How does a binder grip a surface crowded with negative charge? On this site of the ribosomal processing cysteine protease Prp, from Bacillota, carboxylates sit among small or nonpolar side chains. Burying them strips away water, a cost that new interactions must repay. The binder is a nanobody, and each candidate mutates the baseline, the best design so far. None of these nanobodies has been made or tested; their structures and binding effects are all predictions.

Target sequence: MIRAEFFTFSDGESAGFRVSGHSGAGEAGYDIVCAAVSSAAYLVANAITDVAGIKASVHVKDGDMDCKIAPEDAEACAVLLKGLRFHLMALSRQYPQNIQIIDTEV

Starting nanobody: EVQLVESGGGLVQTGDSLRLSCAASGSILSGNSVAWFRQAPGKQRELVARVSRKGGIYYADFAKVRFTISRDTAKQTVYLQMSSLRPEDTAVYYCAVYYNARWYWGQGTQVTVSS

Predicted complex (target, then binder):
Amino acid sequence: MIRAEFFTFSDGESAGFRVSGHSGAGEAGYDIVCAAVSSAAYLVANAITDVAGIKASVHVKDGDMDCKIAPEDAEACAVLLKGLRFHLMALSRQYPQNIQIIDTEV
Amino acid sequence: EVQLVESGGGLVQTGDSLRLSCAASGSILSGNSVAWFRQAPGKQRELVARVSRKGGIYYADFAKVRFTISRDTAKQTVYLQMSSLRPEDTAVYYCAVYYNARWYWGQGTQVTVSS
């Protein structure tokens, strides 16, 4: 089960994300879903850090990735983070046994 | 043209209160995030408080107890009520609105808190 957690600040603005549980276990179909989730997560993290030039806290370990932004960067990152959430919600409808979407206030 | 004009700054003593006001041009505060930032000498500008597009409110940790942000969209004005002021609150305070994918800034108002 891939866990895609989306963080929000107390005013409801997007604060980041964490994806975990995509360790590359050998099950067919699960690997494809893990690759899709990983690709989308890296796209958004790279767009924030390397394209928008925003200092975000990014940590990557085997099967676990998080990206967190400062409160003052919420508006600048909103489209990217909400876009990721929308995209992973759509994937979770296609693969309901493989992806769980979690919302957490920080 | 986006215009933001802060007022209400000044020299006060520790423990005093101040109310900052920011007048905005047109109807720019309707439907847009509005915020107060501050910048102390030699430091980076930092977020104090924000009212998001949907009306949610965020406070930085140092502001949660002592400061209150509010917005009057009919008057196109945003306020920062500051209480229990401390010398470390000394800074230029900026009103800002997030509009057309960027922050627009006022010129700032100086708040100086003496011992």
């Amino acid at each position: 089960m891939i866990r895609a957690e989306f963080f929000t600040f107390s005013d409801g603005e997007s604060a980041g994300f964490r994806v975990s549980g995509h360790s590359g276990a050998g099950e067919a179909g699960y690997d494809i879903v893990c690759a899709a989730v990983s690709s989308a997560a890296y796209l958004v993290a790279n767009a924030i850090t390397d394209v928008a030039g925003i200092k975000a806290s990014v940590h990557v370990k085997d099967g676990d990735m998080d990206c967190k932004i400062a409160p003052e960067d919420a508006e600048a990152c909103a489209v990217l983070l909400k876009g990721l959430r929308f995209h992973l919600m759509a994937l979770s409808r296609q693969y309901p046994q493989n992806i769980q979407i979690i919302d957490t206030e920080v | 043209e986006v215009q933001l004009v802060e007022s209400g700054g000044g020299l006060v003593q520790t423990g005093d209160s101040l109310r900052l006001s920011c007048a905005a041009s047109g109807s720019i505060l309707s439907g847009n995030s509005v915020a107060w930032f501050r910048q102390a000498p030699g430091k980076q500008r930092e977020l104090v408080a924000r009212v998001s597009r949907k009306g949610g409110i965020y406070y930085a940790d140092f502001a949660k107890v002592r400061f209150t942000i509010s917005r009057d969209t009919a008057k196109q004005t945003v306020y920062l009520q500051m209480s229990s002021l401390r010398p470390e609150d000394t800074a230029v305070y900026y009103c800002a609105v997030y509009y057309n994918a960027r922050w627009y800034w006022g010129q700032g108002t100086q708040v100086t808190v003496s011992s």

Numbering is sequential along each chain, not by an antibody scheme. The target presents a loop bearing Phe9, Ser10, Asp11 and Glu13, and a helical patch including Pro71, Glu72, Glu75 and Ala76. Initially, the nanobody's CDR2 spans both, CDR1 and CDR3 reach Glu75, and the framework rests against Pro71 and Glu72.

## Candidate 1: positions 56 and 57

What happens in CDR2 with tyrosine in place of Gly56 and histidine in place of Ile57?

Result: The candidate is predicted to bind far worse. Both original residues only graze the target's loop near Asp11, and the mutant yields no reliable complex. Two rings may be hard to accommodate here, but neither is tried alone.

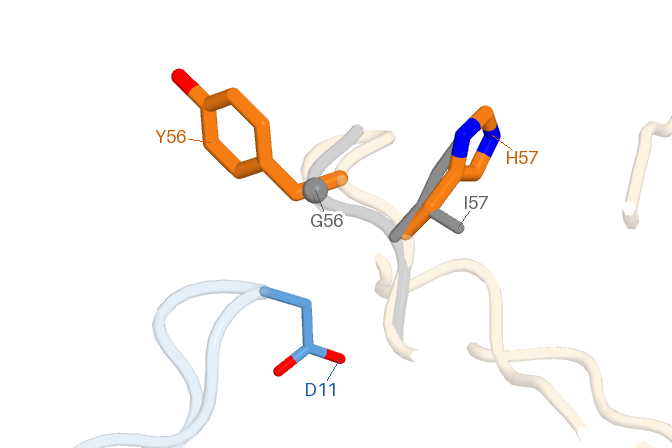
Tyr56 and His57 near target Asp11, with old side chains gray, new ones orange and target residues blue. Each close-up shows one of several predicted models, with close polar atoms joined by dashes; the description keeps to bonds found in a majority of the models.

## Candidate 2: positions 57 and 103

How does the nanobody fare with threonine in place of Ile57 and, in CDR3, arginine in place of Trp103?

Result: Predicted binding is tighter. Thr57's backbone hydrogen-bonds to target Ser10. Where Trp103 simply lay against target Glu75, arginine forms a salt bridge and also hydrogen-bonds to the backbone of Glu72. The nanobody's Tyr98 gains contact with target Ala76. Either mutation could be responsible, and both enter the baseline.

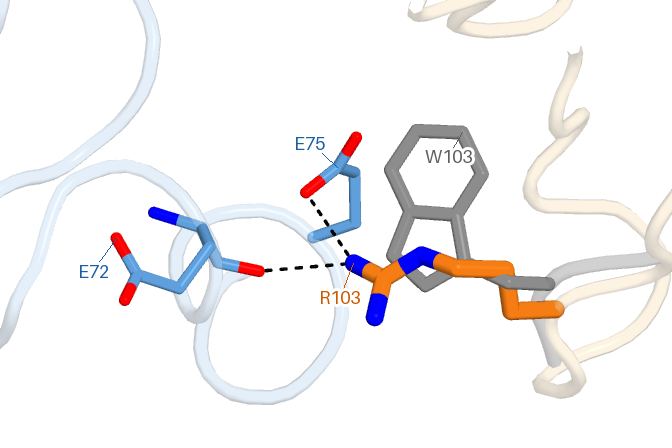
Arginine in place of Trp103, with target Glu72 and Glu75.

## Candidate 3: position 98

What does histidine in place of Tyr98 do in CDR3?

Result: It is predicted to bind more weakly. Tyrosine covers target Glu75 and Ala76, whereas histidine reaches only Glu75. The smaller, more polar ring probably gives up useful nonpolar contact, so Tyr98 stays.

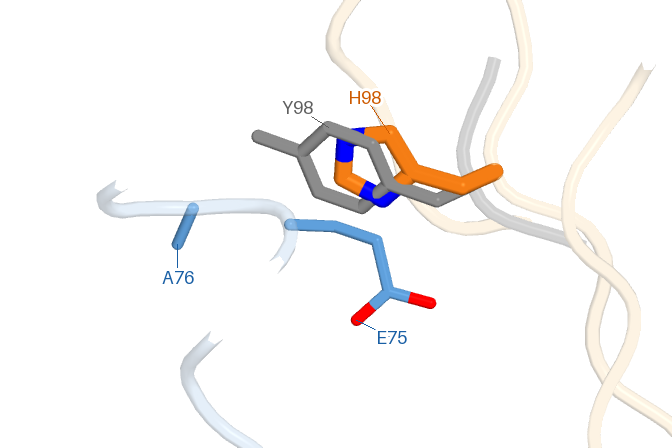
Histidine in place of Tyr98, with target Glu75 and Ala76.

## Candidate 4: positions 50, 56 and 98

What follows from glutamine in place of Arg50, lysine in place of Gly56 and phenylalanine in place of Tyr98?

Result: Much weaker binding is predicted, with no dependable pose. In the baseline, CDR2's Arg50 forms salt bridges with target Asp11 and Glu75 and hydrogen-bonds to the backbone of Pro71. Neutral glutamine cannot pair those charges, a plausible cause, though the other mutations may contribute.

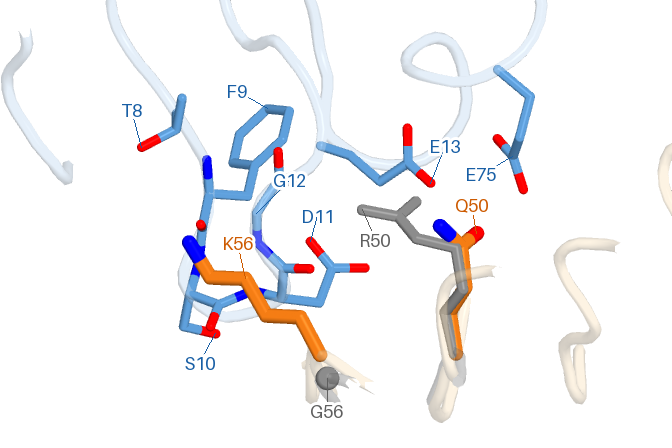
Gln50 and Lys56 overlaid on the baseline pose, with target residues including Asp11, Glu13 and Glu75.

## Candidate 5: positions 50 and 58

How does CDR2 respond to glutamate in place of Arg50 and glutamine in place of Tyr58?

Result: This pair is predicted to bind far worse, and its placement is uncertain. Glutamate would put negative charge between target Asp11 and Glu75, while glutamine removes a ring that lies against Phe9, Asp11 and Pro71. Either could be costly.

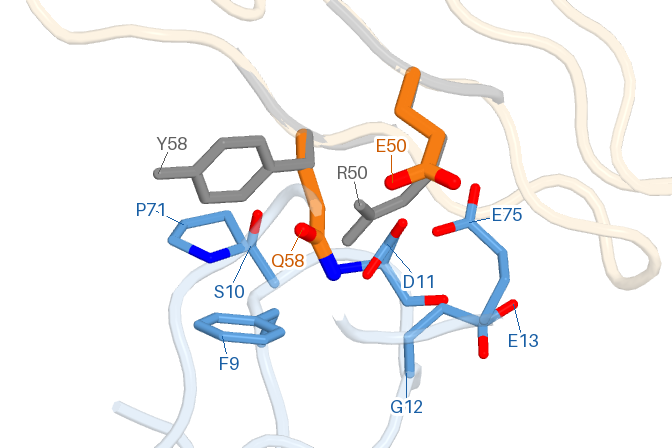
Glu50 and Gln58 overlaid on the baseline pose, with target residues including Phe9, Asp11, Pro71 and Glu75.

## Candidate 6: position 58

What is the effect of tryptophan in place of Tyr58?

Result: The nanobody is predicted to bind more tightly, and Trp58 joins the baseline. Its target partners are still Phe9, Asp11 and Pro71. The broader ring probably covers the nonpolar surfaces of phenylalanine and proline more fully.

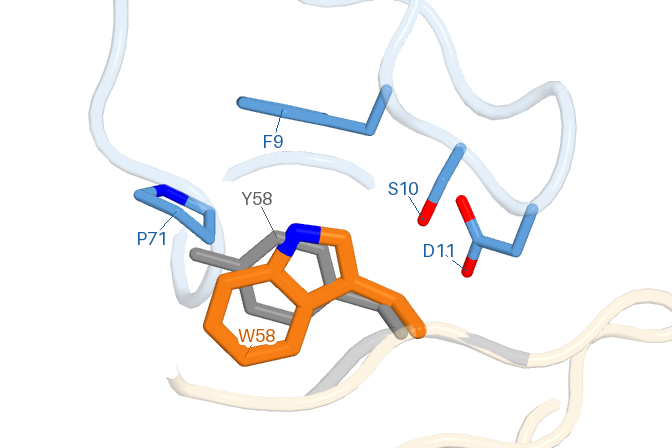
Tryptophan in place of Tyr58, with target Phe9, Ser10, Asp11 and Pro71.

## Candidate 7: positions 50, 56 and 98

What changes with lysine in place of Arg50, leucine in place of Gly56 and tryptophan in place of Tyr98?

Result: Predicted binding is about the same. Lysine preserves arginine's bonds to target Asp11, Glu75 and Pro71, tryptophan still covers Glu75 and Ala76, and leucine settles against Asp11. Conserving charge and ring character seems tolerable, although gains and losses could cancel. The baseline stands.

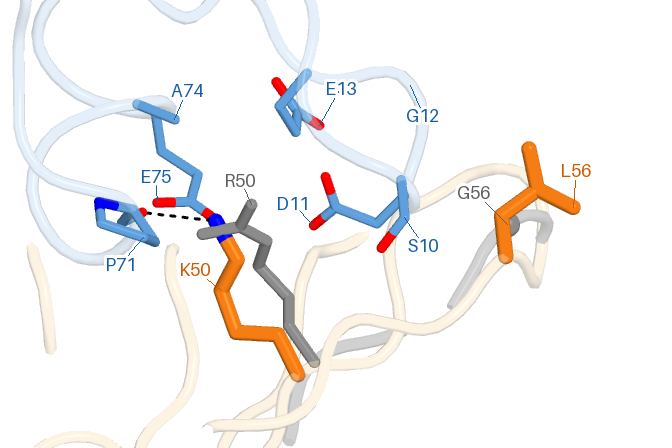
Lys50 and Leu56, with target residues including Asp11, Pro71 and Glu75.

## Candidate 8: positions 33 and 56

What comes of lysine in place of Ser33, in CDR1, and arginine in place of Gly56?

Result: The candidate is predicted to bind much more weakly. Lys33 pairs with target Glu13, abandoning serine's hydrogen bond to Glu75, and Arg56 reaches target Ser10, Asp11 and Glu105. Meanwhile, the nanobody's Arg50 loses its salt bridge to Glu75, Ser52 its hydrogen bond to Asp11, and Phe37 its contact with Glu72. The new charge pairs apparently come at the expense of more valuable interactions.

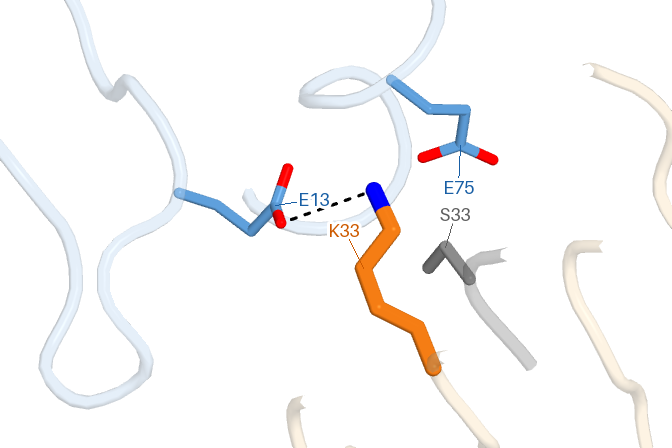
Lysine in place of Ser33, with target Glu13 and Glu75.

## Candidate 9: position 98

How does asparagine in place of Tyr98 perform?

Result: Far worse binding is predicted. Asparagine touches target Glu75 but misses Ala76. The penalty exceeds histidine's, perhaps because no ring remains to cover the helix.

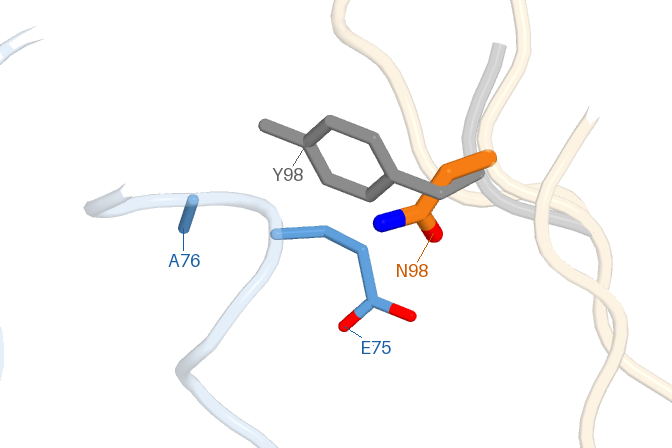
Asparagine in place of Tyr98, with target Glu75 and Ala76.

## Candidate 10: position 98

What does histidine in place of Tyr98 do now that the baseline carries Trp58?

Result: Again it is predicted to bind worse. Contact with target Ala76 disappears as before, and a new contact between the nanobody's Arg50 and target Glu13 does not appear to compensate.

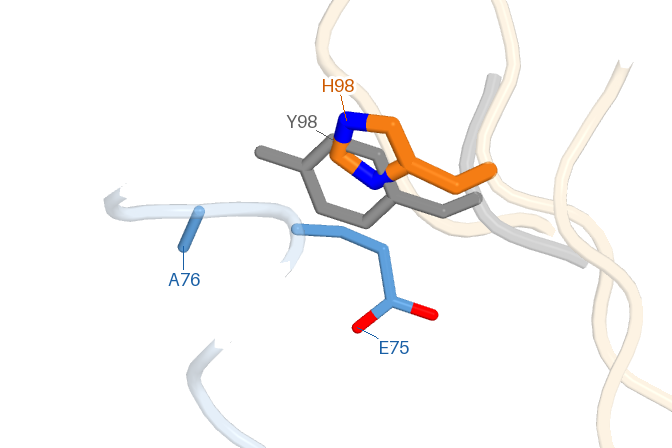
His98 in the Trp58 background, with target Glu75 and Ala76.

## Candidate 11: positions 58, 98 and 103

What about leucine in place of Trp58, phenylalanine in place of Tyr98 and lysine in place of Arg103?

Result: The combination is predicted to bind far more weakly and finds no convincing pose. Removing the broad ring from target Phe9 and Pro71 is a reasonable suspect, but the two CDR3 mutations facing Glu75 cannot be cleared.

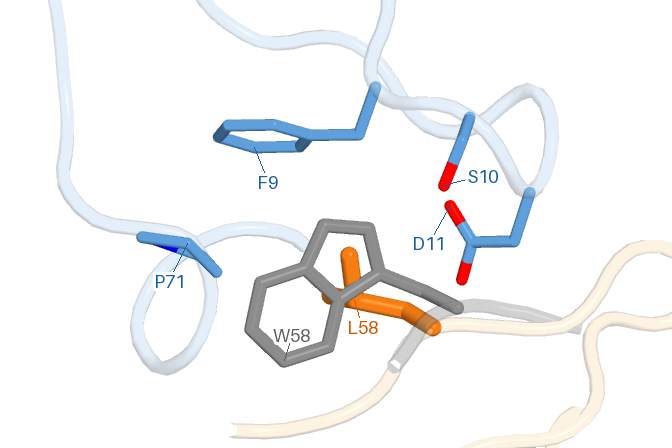
Leucine in place of Trp58, with target Phe9, Ser10, Asp11 and Pro71.

## Candidate 12: positions 50, 52 and 103

What happens with lysine in place of Arg50, glycine in place of Ser52 and tryptophan in place of Arg103?

Result: This candidate is predicted to bind better, and all three mutations enter the baseline. Lys50 keeps arginine's bonds and nestles against target Pro71 and Glu75. Trp103 gives up the salt bridge to Glu75 but retains the hydrogen bond to Glu72's backbone.

Gly52 loses serine's hydrogen bond to the backbone of target Asp11, yet neighboring Arg53 gains a salt bridge and a backbone hydrogen bond to target Glu13. Glycine may let CDR2 settle closer, though no mutation can be credited individually.

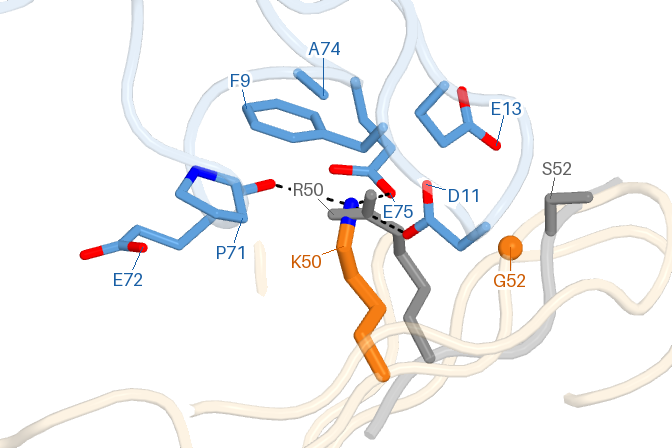
Lys50 and Gly52, with target residues including Asp11, Glu13, Pro71 and Glu75.

## Candidate 13: positions 33, 56 and 57

How does the design fare with arginine in place of Ser33, aspartate in place of Gly56 and alanine in place of Thr57?

Result: Predicted binding is far weaker, with no trustworthy complex. Ser33 now hydrogen-bonds to target Glu13 and Glu75, a spot where arginine may be too long. Aspartate could repel Asp11, and alanine might alter Thr57's backbone bonding to Ser10 and Asp11. These effects cannot be separated.

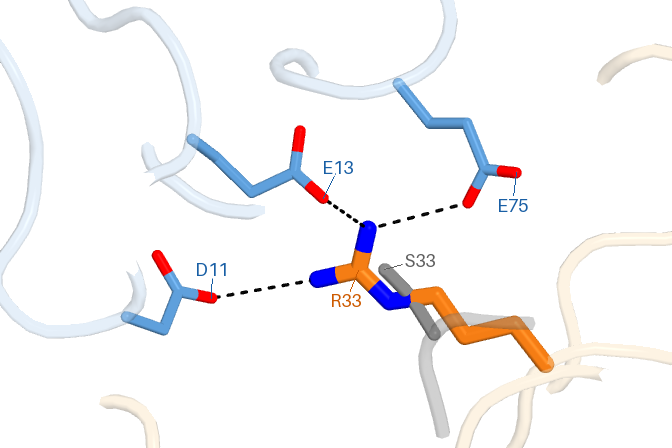
Arginine in place of Ser33, with target Asp11, Glu13 and Glu75.

## Candidate 14: positions 52 and 56

What follows from tyrosine in place of Gly52 and serine in place of Gly56?

Result: The nanobody is predicted to bind much worse, and its pose is unresolved. Both glycines only skim the target's loop around Asp11. Side chains, especially a bulky tyrosine, might crowd that loop or change the shape of CDR2.

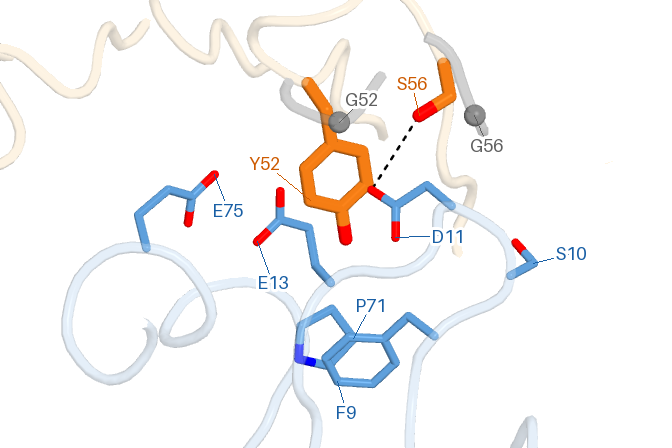
Tyr52 and Ser56, with target residues including Ser10, Asp11 and Glu13.

## Candidate 15: position 98

What is the effect of arginine in place of Tyr98?

Result: It is predicted to bind far more weakly. Arg98 forms a salt bridge with target Glu75 but leaves Ala76. The nanobody's Arg53 also pairs with Glu75, while Lys50 loses its hold on that residue. The added charge seems to reshuffle Glu75's partners while sacrificing the ring's coverage.

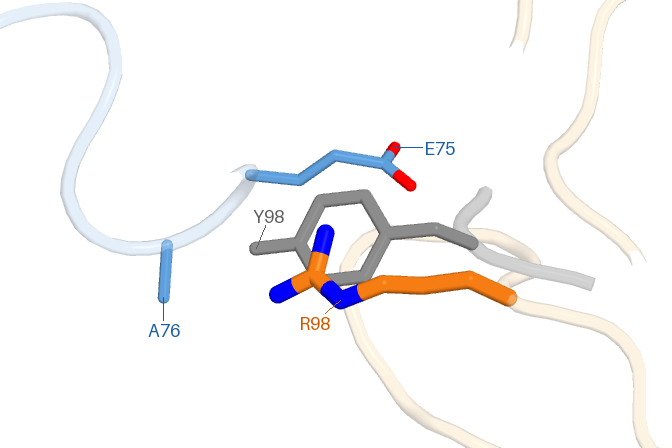
Arginine in place of Tyr98, with target Glu75 and Ala76.

## Candidate 16: position 58

What does isoleucine in place of Trp58 do?

Result: Much worse binding is predicted. Isoleucine still touches target Phe9, Asp11 and Pro71, but the nanobody loses backbone hydrogen bonds from Arg53 to Glu13 and from Thr57 to Asp11, along with Leu47's contact with Glu72. A broad ring may seat CDR2 in a way that a branched aliphatic chain cannot.

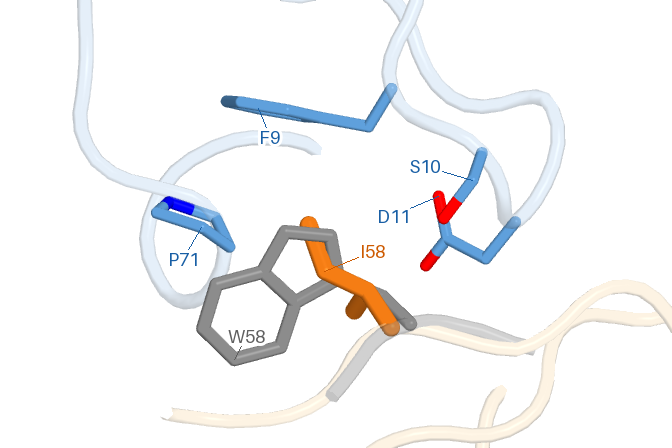
Isoleucine in place of Trp58, with target Phe9, Ser10, Asp11 and Pro71.

## Candidate 17: positions 33, 50 and 103

What comes of glycine in place of Ser33, arginine in place of Lys50 and tyrosine in place of Trp103?

Result: The candidate is predicted to bind far worse. Gly33 loses the hydrogen bonds to target Glu13 and Glu75, Arg50 pairs with Asp11 but not Glu75, and Tyr103 loses the bond to Glu72. The nanobody's Arg53 also releases Glu13. Since arginine at 50 serves earlier baselines well, the loss probably involves its new surroundings.

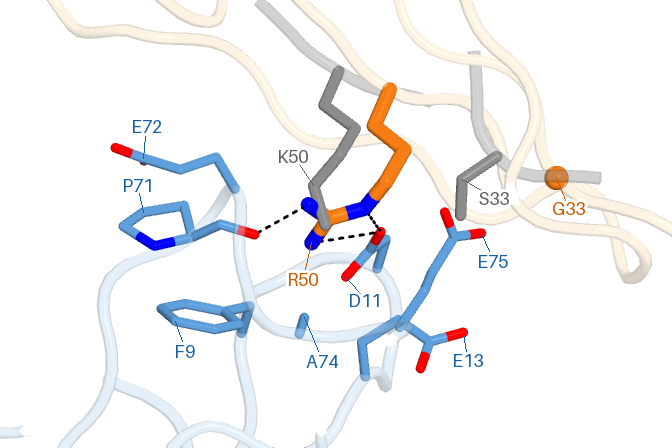
Arg50 and Gly33, with target residues including Asp11, Glu13, Pro71 and Glu75.

## What this target wants

Candidate 12 is the best design overall, with a confidently modelled interface and far tighter predicted binding than the start. It differs from the starting nanobody at Lys50, Gly52, Thr57 and Trp58.

Final nanobody: EVQLVESGGGLVQTGDSLRLSCAASGSILSGNSVAWFRQAPGKQRELVAKVGRKGGTWYADFAKVRFTISRDTAKQTVYLQMSSLRPEDTAVYYCAVYYNARWYWGQGTQVTVSS

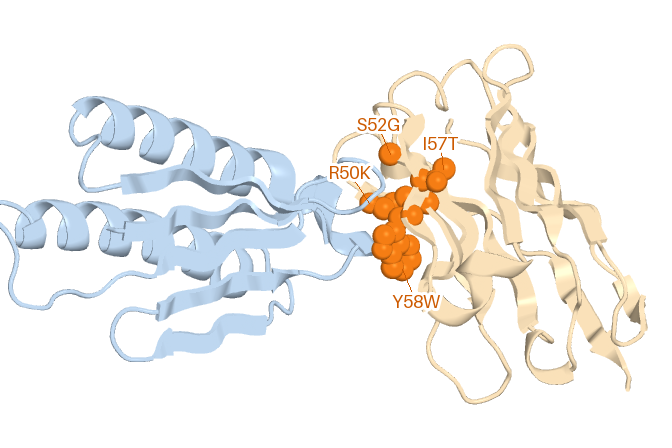
The whole final complex, with the target pale blue, the nanobody pale orange and side chains that differ from the start as orange spheres.

The predictions favor a positive charge, lysine or arginine, at nanobody position 50, bridging target Asp11 and Glu75. They favor large aromatic rings on either side: tryptophan at 58 against target Phe9 and Pro71, and tyrosine at 98 across Glu75 and Ala76. Framework residues Phe37 and Leu47, never varied, support the contact around target Glu72.

Evidence elsewhere comes from combined mutations. It favors a small hydrogen-bonding serine at 33, glycine at 52, threonine at 57, and tryptophan or arginine at 103 to bond with target Glu72's backbone. Arg53 pairs with target Glu13, although it also sits near the like charge of Lys82. Glycine is the cautious choice at 56, with leucine tolerated in one combination.

The predictions argue against removing the positive charge at 50, shrinking or removing the rings at 58 and 98, and adding positive side chains merely because the site is acidic. A new salt bridge appears to be a poor trade when it displaces those already holding the interface together.